Side-chain recognition between a minibinder and the phosphatase SixA

The starting design is a helical minibinder of 75 residues with no reliably predicted position on its target, the phosphohistidine phosphatase SixA from Propionimicrobium.

Target sequence: MPGIVCLVMAKKLILMRHAQAESRSGCSDHERKLSAFGRQQAKAAGQALRDDSIEMVMCSDAARTRDTLDQLDLPNNPHVEYMRALYLCSVKTLRQRISEVPDEISTLLIVAHAPSIPHLAAELSWAQDPRKADALTCAYPTATFSKFEVSGTWQELGEAKPGDKITHPLN

Starting binder sequence: QILEAILYAKDEKGNLIDLKKEVESLSPSQQKKLASLIDKAYEAYAKQNPSASKKQVVNMVVDDVDWWIEELKQQ

A model of the two together, with the target as the first chain:
């Protein structure tokens, strides 16, 4: 067989909603920064993520998602791509960008927005835990992250349908 | 209901967040659904943050209101 089986290693996907932002006042939504509480949320999330060995981050280019990523203070200088396409994007866009991630990346973090982040987290939970999937669509506070083990390639994950058994929730 | 608290929520600088106009743009059925989403999120966020004040928890819920309003309008 070609090396596809040898290259398919367990991967980890971490989905994260940005931390709490200040209310919109005198600036565009895209420019809203984190609140003081949001900075505390992001710092706590960063401590929780320190041992996840994140290799790549896809981050929406809004101020609040960039601020969230900065406050995470991730070790090991992961490769970061800031993407306008992730700003208030759909689940379909999230899956498309995931499908384009190189397979040598073992652990991917996405920092973006509701509702697409919680909706994708729900879709990836559905096969293993449909009650958890339902709960994720009801409440997903700022700075929440969801971790998934991925048993295929990033392309397979991006193309998978809800109900496919390609992910296993980790938290 | 927590919806009324949301309508008078203020940010960390004391400015009214001013969601009343956006909520009033919803139909009565959509407003009822929004109120249910708000109550559920408040309970979840309060449980997840037991040391947070009611005001802090309300402000966490406020972060979700804009995108819930957009989803309700599309449904």
């Amino acid at each position: 067989m070609p090396g596809i089986v040898c290259l398919v290693m367990a991967k980890k996907l971490i989905l994260m909603r940005h931390a709490q932002a200040e209310s919109r006042s005198g600036c565009s939504d895209h420019e809203r920064k984190l609140s003081a509480f949001g900075r505390q949320q992001a710092k706590a999330a960063g401590q929780a993520l320190r041992d996840d060995s994140i290799e790549m981050v896809m981050c929406s280019d809004a101020a609040r998602t960039r601020d969230t990523l900065d406050q995470l203070d991730l070790p090991n200088n992961p490769h970061v791509e800031y993407m306008r396409a992730l700003y208030l994007c759909s689940v379909k866009t999230l899956r498309q960008r995931i499908s384009e991630v190189p397979d040598e990346i073992s652990t991917l973090l996405i920092v973006a927005h509701a509702p697409s982040i919680p909706h994708l987290a729900a879709e990836l939970s559905w096969a293993q835990d449909p009650r958890k999937a339902d709960a994720l669509t009801c409440a997903y506070p700022t700075a929440t992250f969801s971790k998934f083990e991925v048993s295929g390639t990033w392309q397979e994950l991006g193309e998978a349908k809800p109900g496919d058994k390609i992910t296993h929730p980790l938290n | 209901q927590i919806l009324e608290a949301i309508l008078y929520a203020k940010d960390e600088k004391g400015n009214l967040i001013d969601l009343k106009k956006e909520v009033e743009s919803l139909s009565p059925s959509q407003q009822k659904k929004l109120a249910s989403l708000i109550d559920k999120a408040y309970e979840a966020y309060a449980k997840q943050n037991p040391s947070a004040s009611k005001k802090q928890v309300v402000n966490m819920v406020v972060d979700d209101v804009d995108w819930w309003i957009e989803e309700l309008k599309q449904q």

All structures and binding changes here are computed rather than measured, and reflect how a structure prediction model judges each interface. Every mutant is made by editing the baseline, the best binder so far.

1. The binder with D11N, M60W and W67F is predicted to be a weaker hit than the baseline. The edits remove a loop charge and place new aromatic side chains on helix 4. Neither design has a dependable pose, so contacts cannot explain the loss.

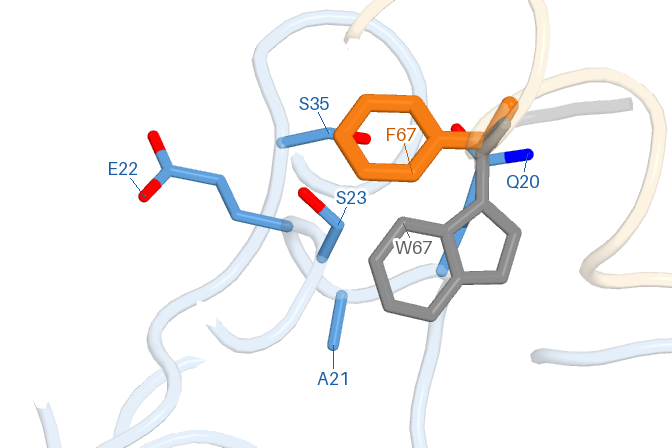
W67F near target Q20, S23 and S35, with the old binder laid onto the new pose, the old side chain gray, the new one orange and target residues blue. Only one of the repeated predictions is pictured each time, with dashes for its possible hydrogen bonds; the description keeps to bonds found in a majority of the models.

2. According to the prediction, I2A and I69V make the binder about as good as before at holding the target. Both shorten hydrophobic side chains, in helices 1 and 4 respectively. The placement stays uncertain, and the starting design remains the baseline.

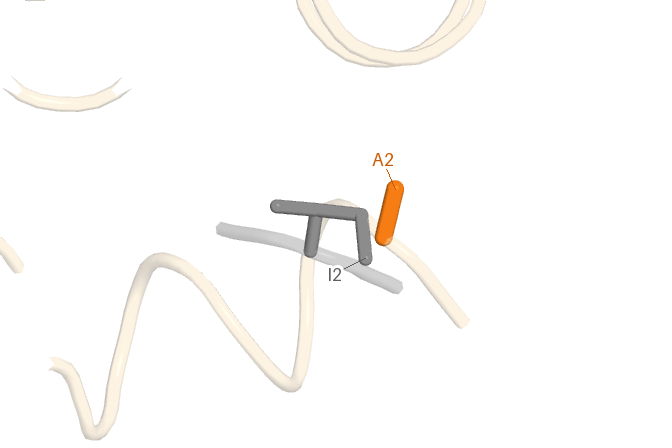
I2A, with no target residue close enough to be drawn.

3. For A44L with W67T, the computed verdict is destabilizing for binding. Helix 3 gains bulk, while helix 4 trades a large ring for a small polar group. With no settled pose, the cause is unclear.

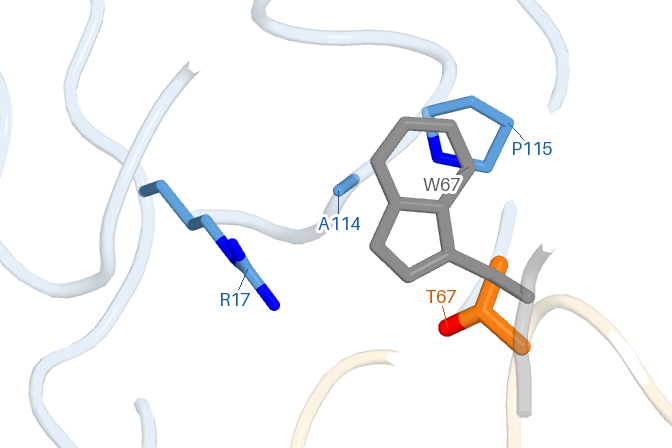
W67T beside target R17, A114 and P115.

4. The mutant carrying N59Q, W67E and E71L, all in helix 4, is a far stronger predicted hit and becomes the baseline. A defined pose appears. Binder E67 forms salt bridges with target R17 and R64, hydrogen-bonds to H18, H113 and the backbone of A114, and rests against H18 and L88. One turn along, binder L71 lies against target L88 and P115, while binder Q59 only grazes target Q20. A carboxylate in a basic pocket, with a nonpolar contact beside it, plausibly accounts for the gain, though no edit is tested alone.

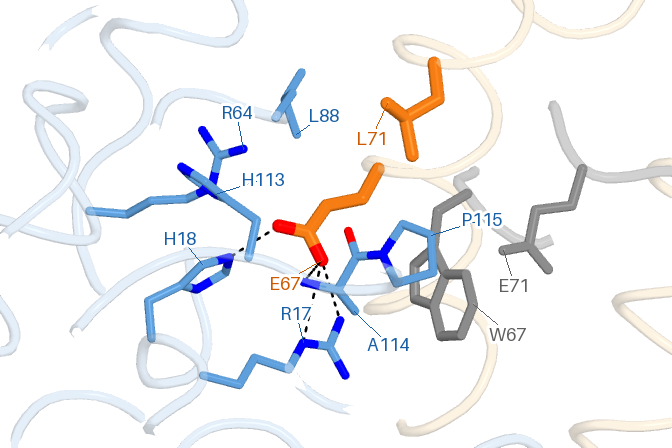
W67E and E71L among target R17, H18, R64, L88, H113 and P115.

5. Y45I and I69Y are predicted to make the binder far worse at holding the target. In the baseline, Y45 of helix 3 lies against target A139 and P141 and hydrogen-bonds to the backbone of Y140, whereas binder I69 merely brushes target R24. The mutant has no reliable pose. Isoleucine offers neither ring nor hydroxyl, a likely cost, although added bulk at position 69 may also matter.

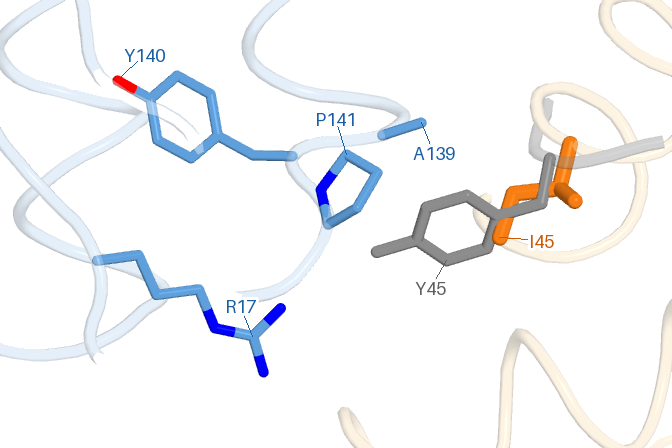
Y45I beside target A139, Y140 and P141.

6. The pair Q59N and E67W is computed to be strongly destabilizing for binding. It restores two starting residues, and the placement becomes uncertain again, so L71 alone is not enough. Because binder Q59 has so little contact, the likelier cause is the loss of the E67 carboxylate, whose salt bridges to target R17 and R64 tryptophan cannot replace.

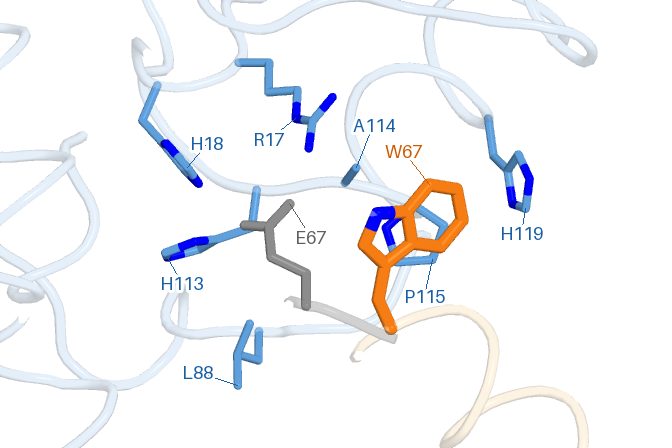
E67W among target R17, H18, L88 and H113.

7. With E12Q and E70K, the binder is expected to be a far weaker hit than the baseline. Its loop residue E12 only skims target Q20 and F37, but E70 in helix 4 forms a salt bridge with target R24 and lies against D29 and L88. Lysine might seem a better neighbor for the acidic D29, yet the defined pose is lost. Repulsion from R24 may outweigh any such benefit.

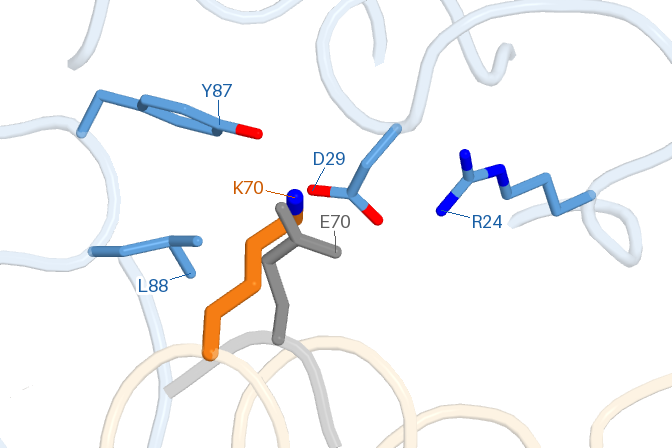
E70K beside target R24, D29, Y87 and L88.

8. In the model, I6V and M60Q make the binder far better at holding the target, and both enter the baseline. Position 6 in helix 1 has no lasting target contact before or after, and position 60 in helix 4 gains only a glancing one with target P141. The clearer changes lie elsewhere. Binder Q48 now hydrogen-bonds to the backbone of target A139 and rests on P141, and binder D66 hydrogen-bonds to target S23. The edits may let the helices seat better, but their own contacts do not explain so large a gain.

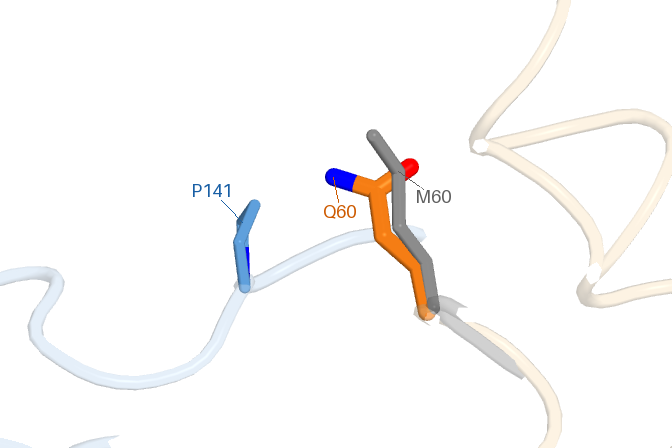
M60Q near target P141.

9. For Y8F, A44S and Q48V, the predicted verdict is destabilizing for binding. Binder position 8 stays out of steady contact, and position 44 meets target C138 as either alanine or serine. Binder V48 still touches target A139 but gives up the backbone hydrogen bond and the contact with P141, which suggests that glutamine's reach and amide are useful. Target R24 meanwhile gains a salt bridge from binder E22 and a like-charged neighbor in binder K73.

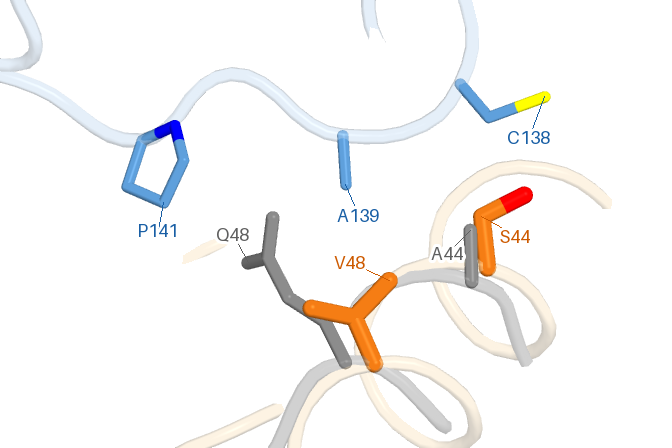
Q48V and A44S beside target C138, A139 and P141.

10. The binder with D63E, D64L and E70D is modelled as a far weaker hit. These edits disturb the acidic face of helix 4, where D63 hydrogen-bonds to target Q20 and lies against T142, D64 pairs with target R17, and E70 pairs with target R24. No dependable pose survives. Leucine removes a charge and the other edits shift carboxylates by one methylene, so either lost charge or altered reach could be responsible.

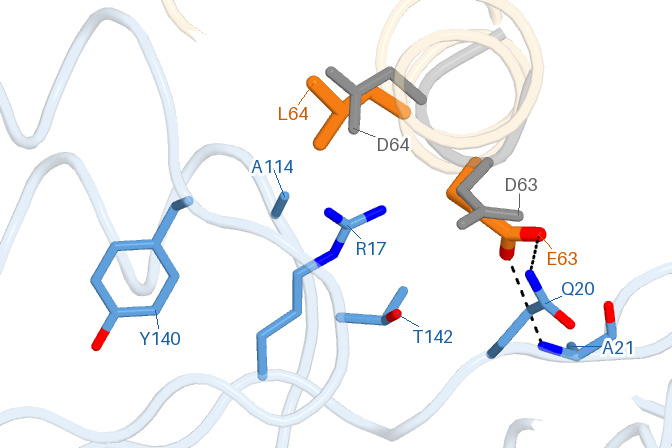
D63E and D64L near target R17, Q20, Y140 and T142.

11. According to the prediction, D66S and E70H leave the binder far worse at holding the target. Baseline D66 hydrogen-bonds to target S23 and forms a salt bridge with R32, while binder E70 pairs with target R24. The mutant cannot be placed with confidence, probably because removing both acids leaves these arginines without their partners.

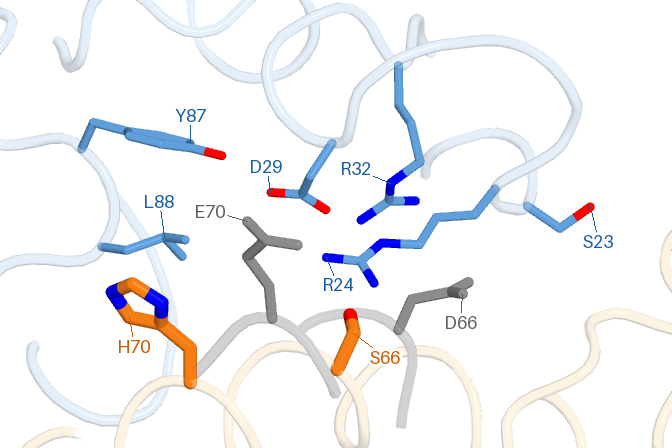
D66S and E70H near target S23, R24, D29 and R32.

12. Y45R with W68L is computed to be strongly destabilizing for binding. Binder position 45 loses its fit against target A139 and P141 and instead brings a positive charge close to target R17. Binder Q48 also lets go of A139 and P141, bonding to the backbone of target A135, and binder I17 leaves target S23. Position 68 has no steady target contact in either form, making the arginine the likelier cause.

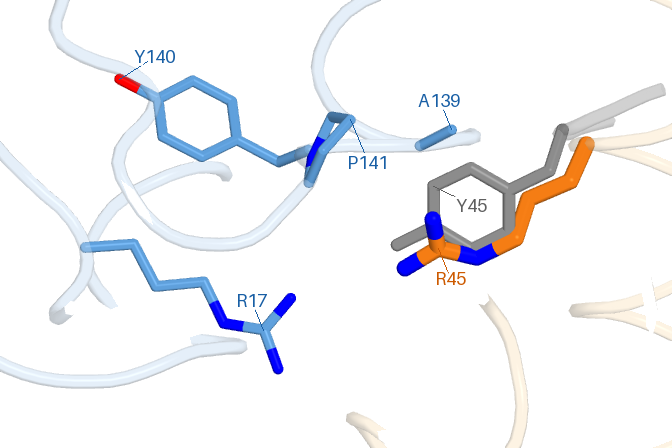
Y45R beside target R17, A139, Y140 and P141.

13. The mutant with D63E and E67D is a far weaker predicted hit, although its charge is unchanged. Binder E63 keeps its contacts with target Q20 and T142 and even adds hydrogen bonds. The shorter D67 still pairs with target R17 and R64, but loses its bonds to H18 and H113 and sits near the acidic D29. Binder Q48 and D66 also lose their hydrogen bonds to target A139 and S23, respectively. The placement of these carboxylates appears to matter as well as their charge.

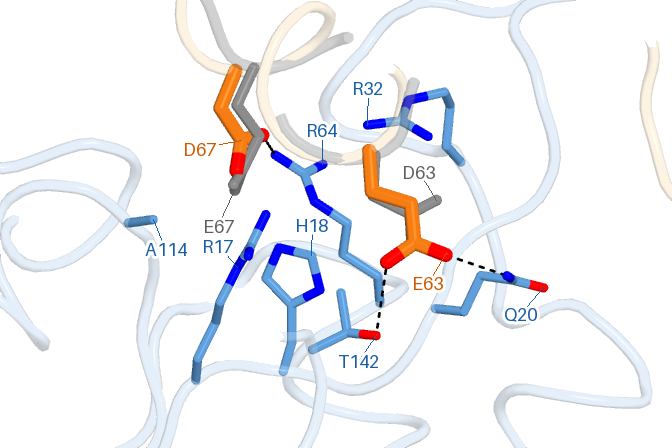
E67D and D63E among target R17, H18, Q20, R64 and T142.

14. D64E and E70D are expected to make the binder far worse at holding the target. The baseline acids form salt bridges with target R17 and R24, respectively, and exchanging their lengths leaves no reliable pose. Reach again seems important, though the loss cannot be divided between the positions.

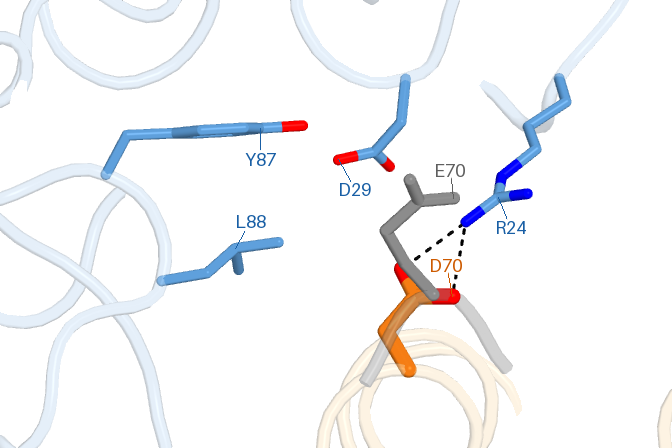
E70D beside target R24, D29, Y87 and L88.

15. For Y45W and D64Y, the modelled verdict is strongly destabilizing for binding, and the pose becomes uncertain. Tyrosine at binder position 64 cannot keep the salt bridge to target R17. Tryptophan at 45 stays aromatic but may fit poorly against target A139 and P141. Either could account for the result.

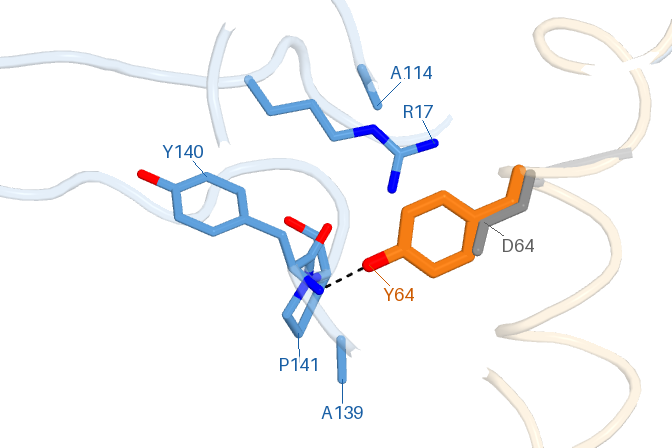
D64Y near target R17, A114, Y140 and P141.

16. The binder with L3Y and W68Q is predicted to be a stronger hit and becomes the baseline. Neither position, in helix 1 or helix 4, holds a steady target contact before or after. Elsewhere, binder Y45 regains its hydrogen bond to the backbone of target Y140, while binder D66 loses its close packing with target S23. The benefit seems indirect, and the contacts do not reveal which edit supplies it.

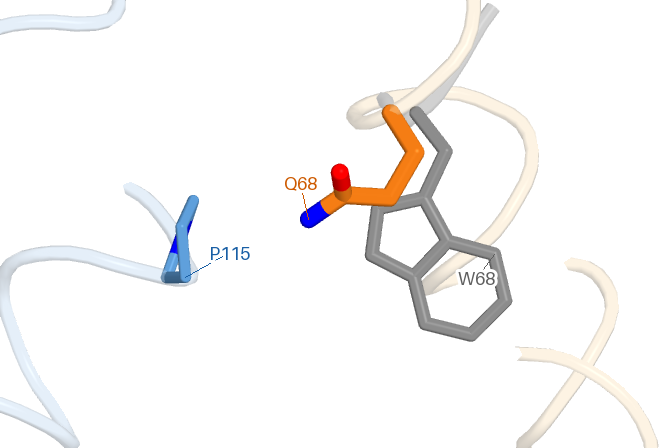
W68Q near target P115.

17. By prediction, E22L and D66H make the binder neither clearly better nor worse at holding the target, so the baseline stands. In helix 2, L22 rests on target R24 as the glutamate does. Binder H66 gives up salt bridges with target R24 and R32, but keeps the hydrogen bond to S23 and lies against S23 and R32. Packing may compensate for charge here, which hints that E70H is the costlier edit in mutant 11, though serine may simply be too small at 66.

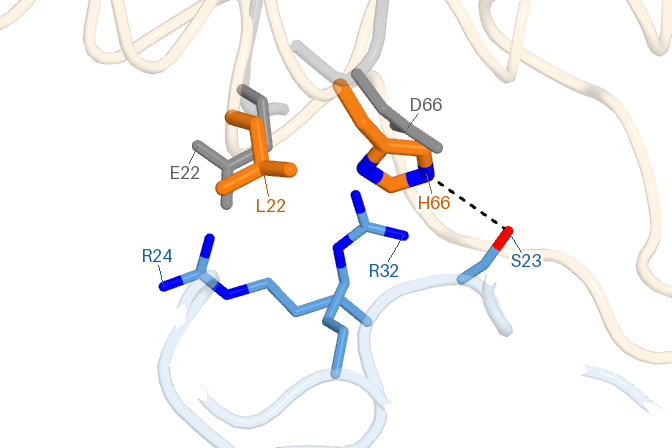
D66H and E22L beside target S23, R24 and R32.

18. The combination of E67D and L71K is computed to be destabilizing for binding. Binder D67 pairs with target R17, R32 and R64 and still bonds to H18, but no longer reaches H113 or the backbone of A114. Binder K71 only brushes target L88 and C89, where leucine sits against L88 and P115. Both the shorter acid and the lost nonpolar contact may contribute.

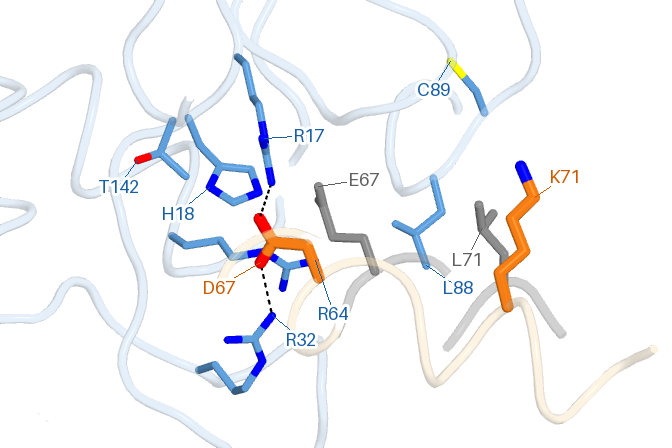
E67D and L71K among target R17, H18, R32, R64, L88 and C89.

The best predicted design is mutant 16, which ranks far above the start and has a confidently modelled interface. It carries L3Y, I6V, N59Q, M60Q, W67E, W68Q and E71L.

Final binder sequence: QIYEAVLYAKDEKGNLIDLKKEVESLSPSQQKKLASLIDKAYEAYAKQNPSASKKQVVQQVVDDVDEQIELLKQQ

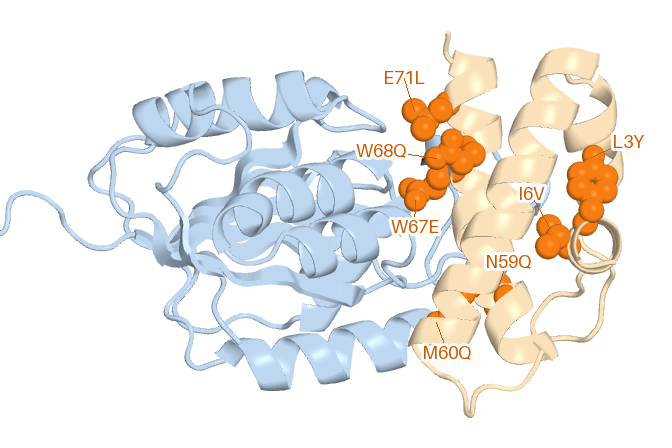
The whole final complex, with the target pale blue, the binder pale orange and side chains that differ from the start as orange spheres.

The predictions favor a binder that presents an acidic helix 4 to this target's arginines. At its center is E67, long enough to engage target H18, H113 and the A114 backbone as well as R17 and R64. Around it, the favored binder residues are aspartate at 63 and 64, by target R17, and glutamate at 70, which lies against target D29 and L88 in the final model, where binder D66 makes the salt bridge to R24. Position 66 also tolerates histidine, at least alongside E22L.

Fitted side chains flank these charges: binder L71 against target L88 and P115, A44 against target C138, and Y45 and Q48 along target A139 to P141, where they combine packing with hydrogen bonds to the backbone. Glutamines at binder positions 60 and 68 accompany predicted gains despite little direct contact. With the caution that all edits come in groups, the predictions argue against positive charge at binder positions 45, 70 and 71, against replacing Y45 or Q48, and against removing or resizing the acids at 63, 64, 67 and 70.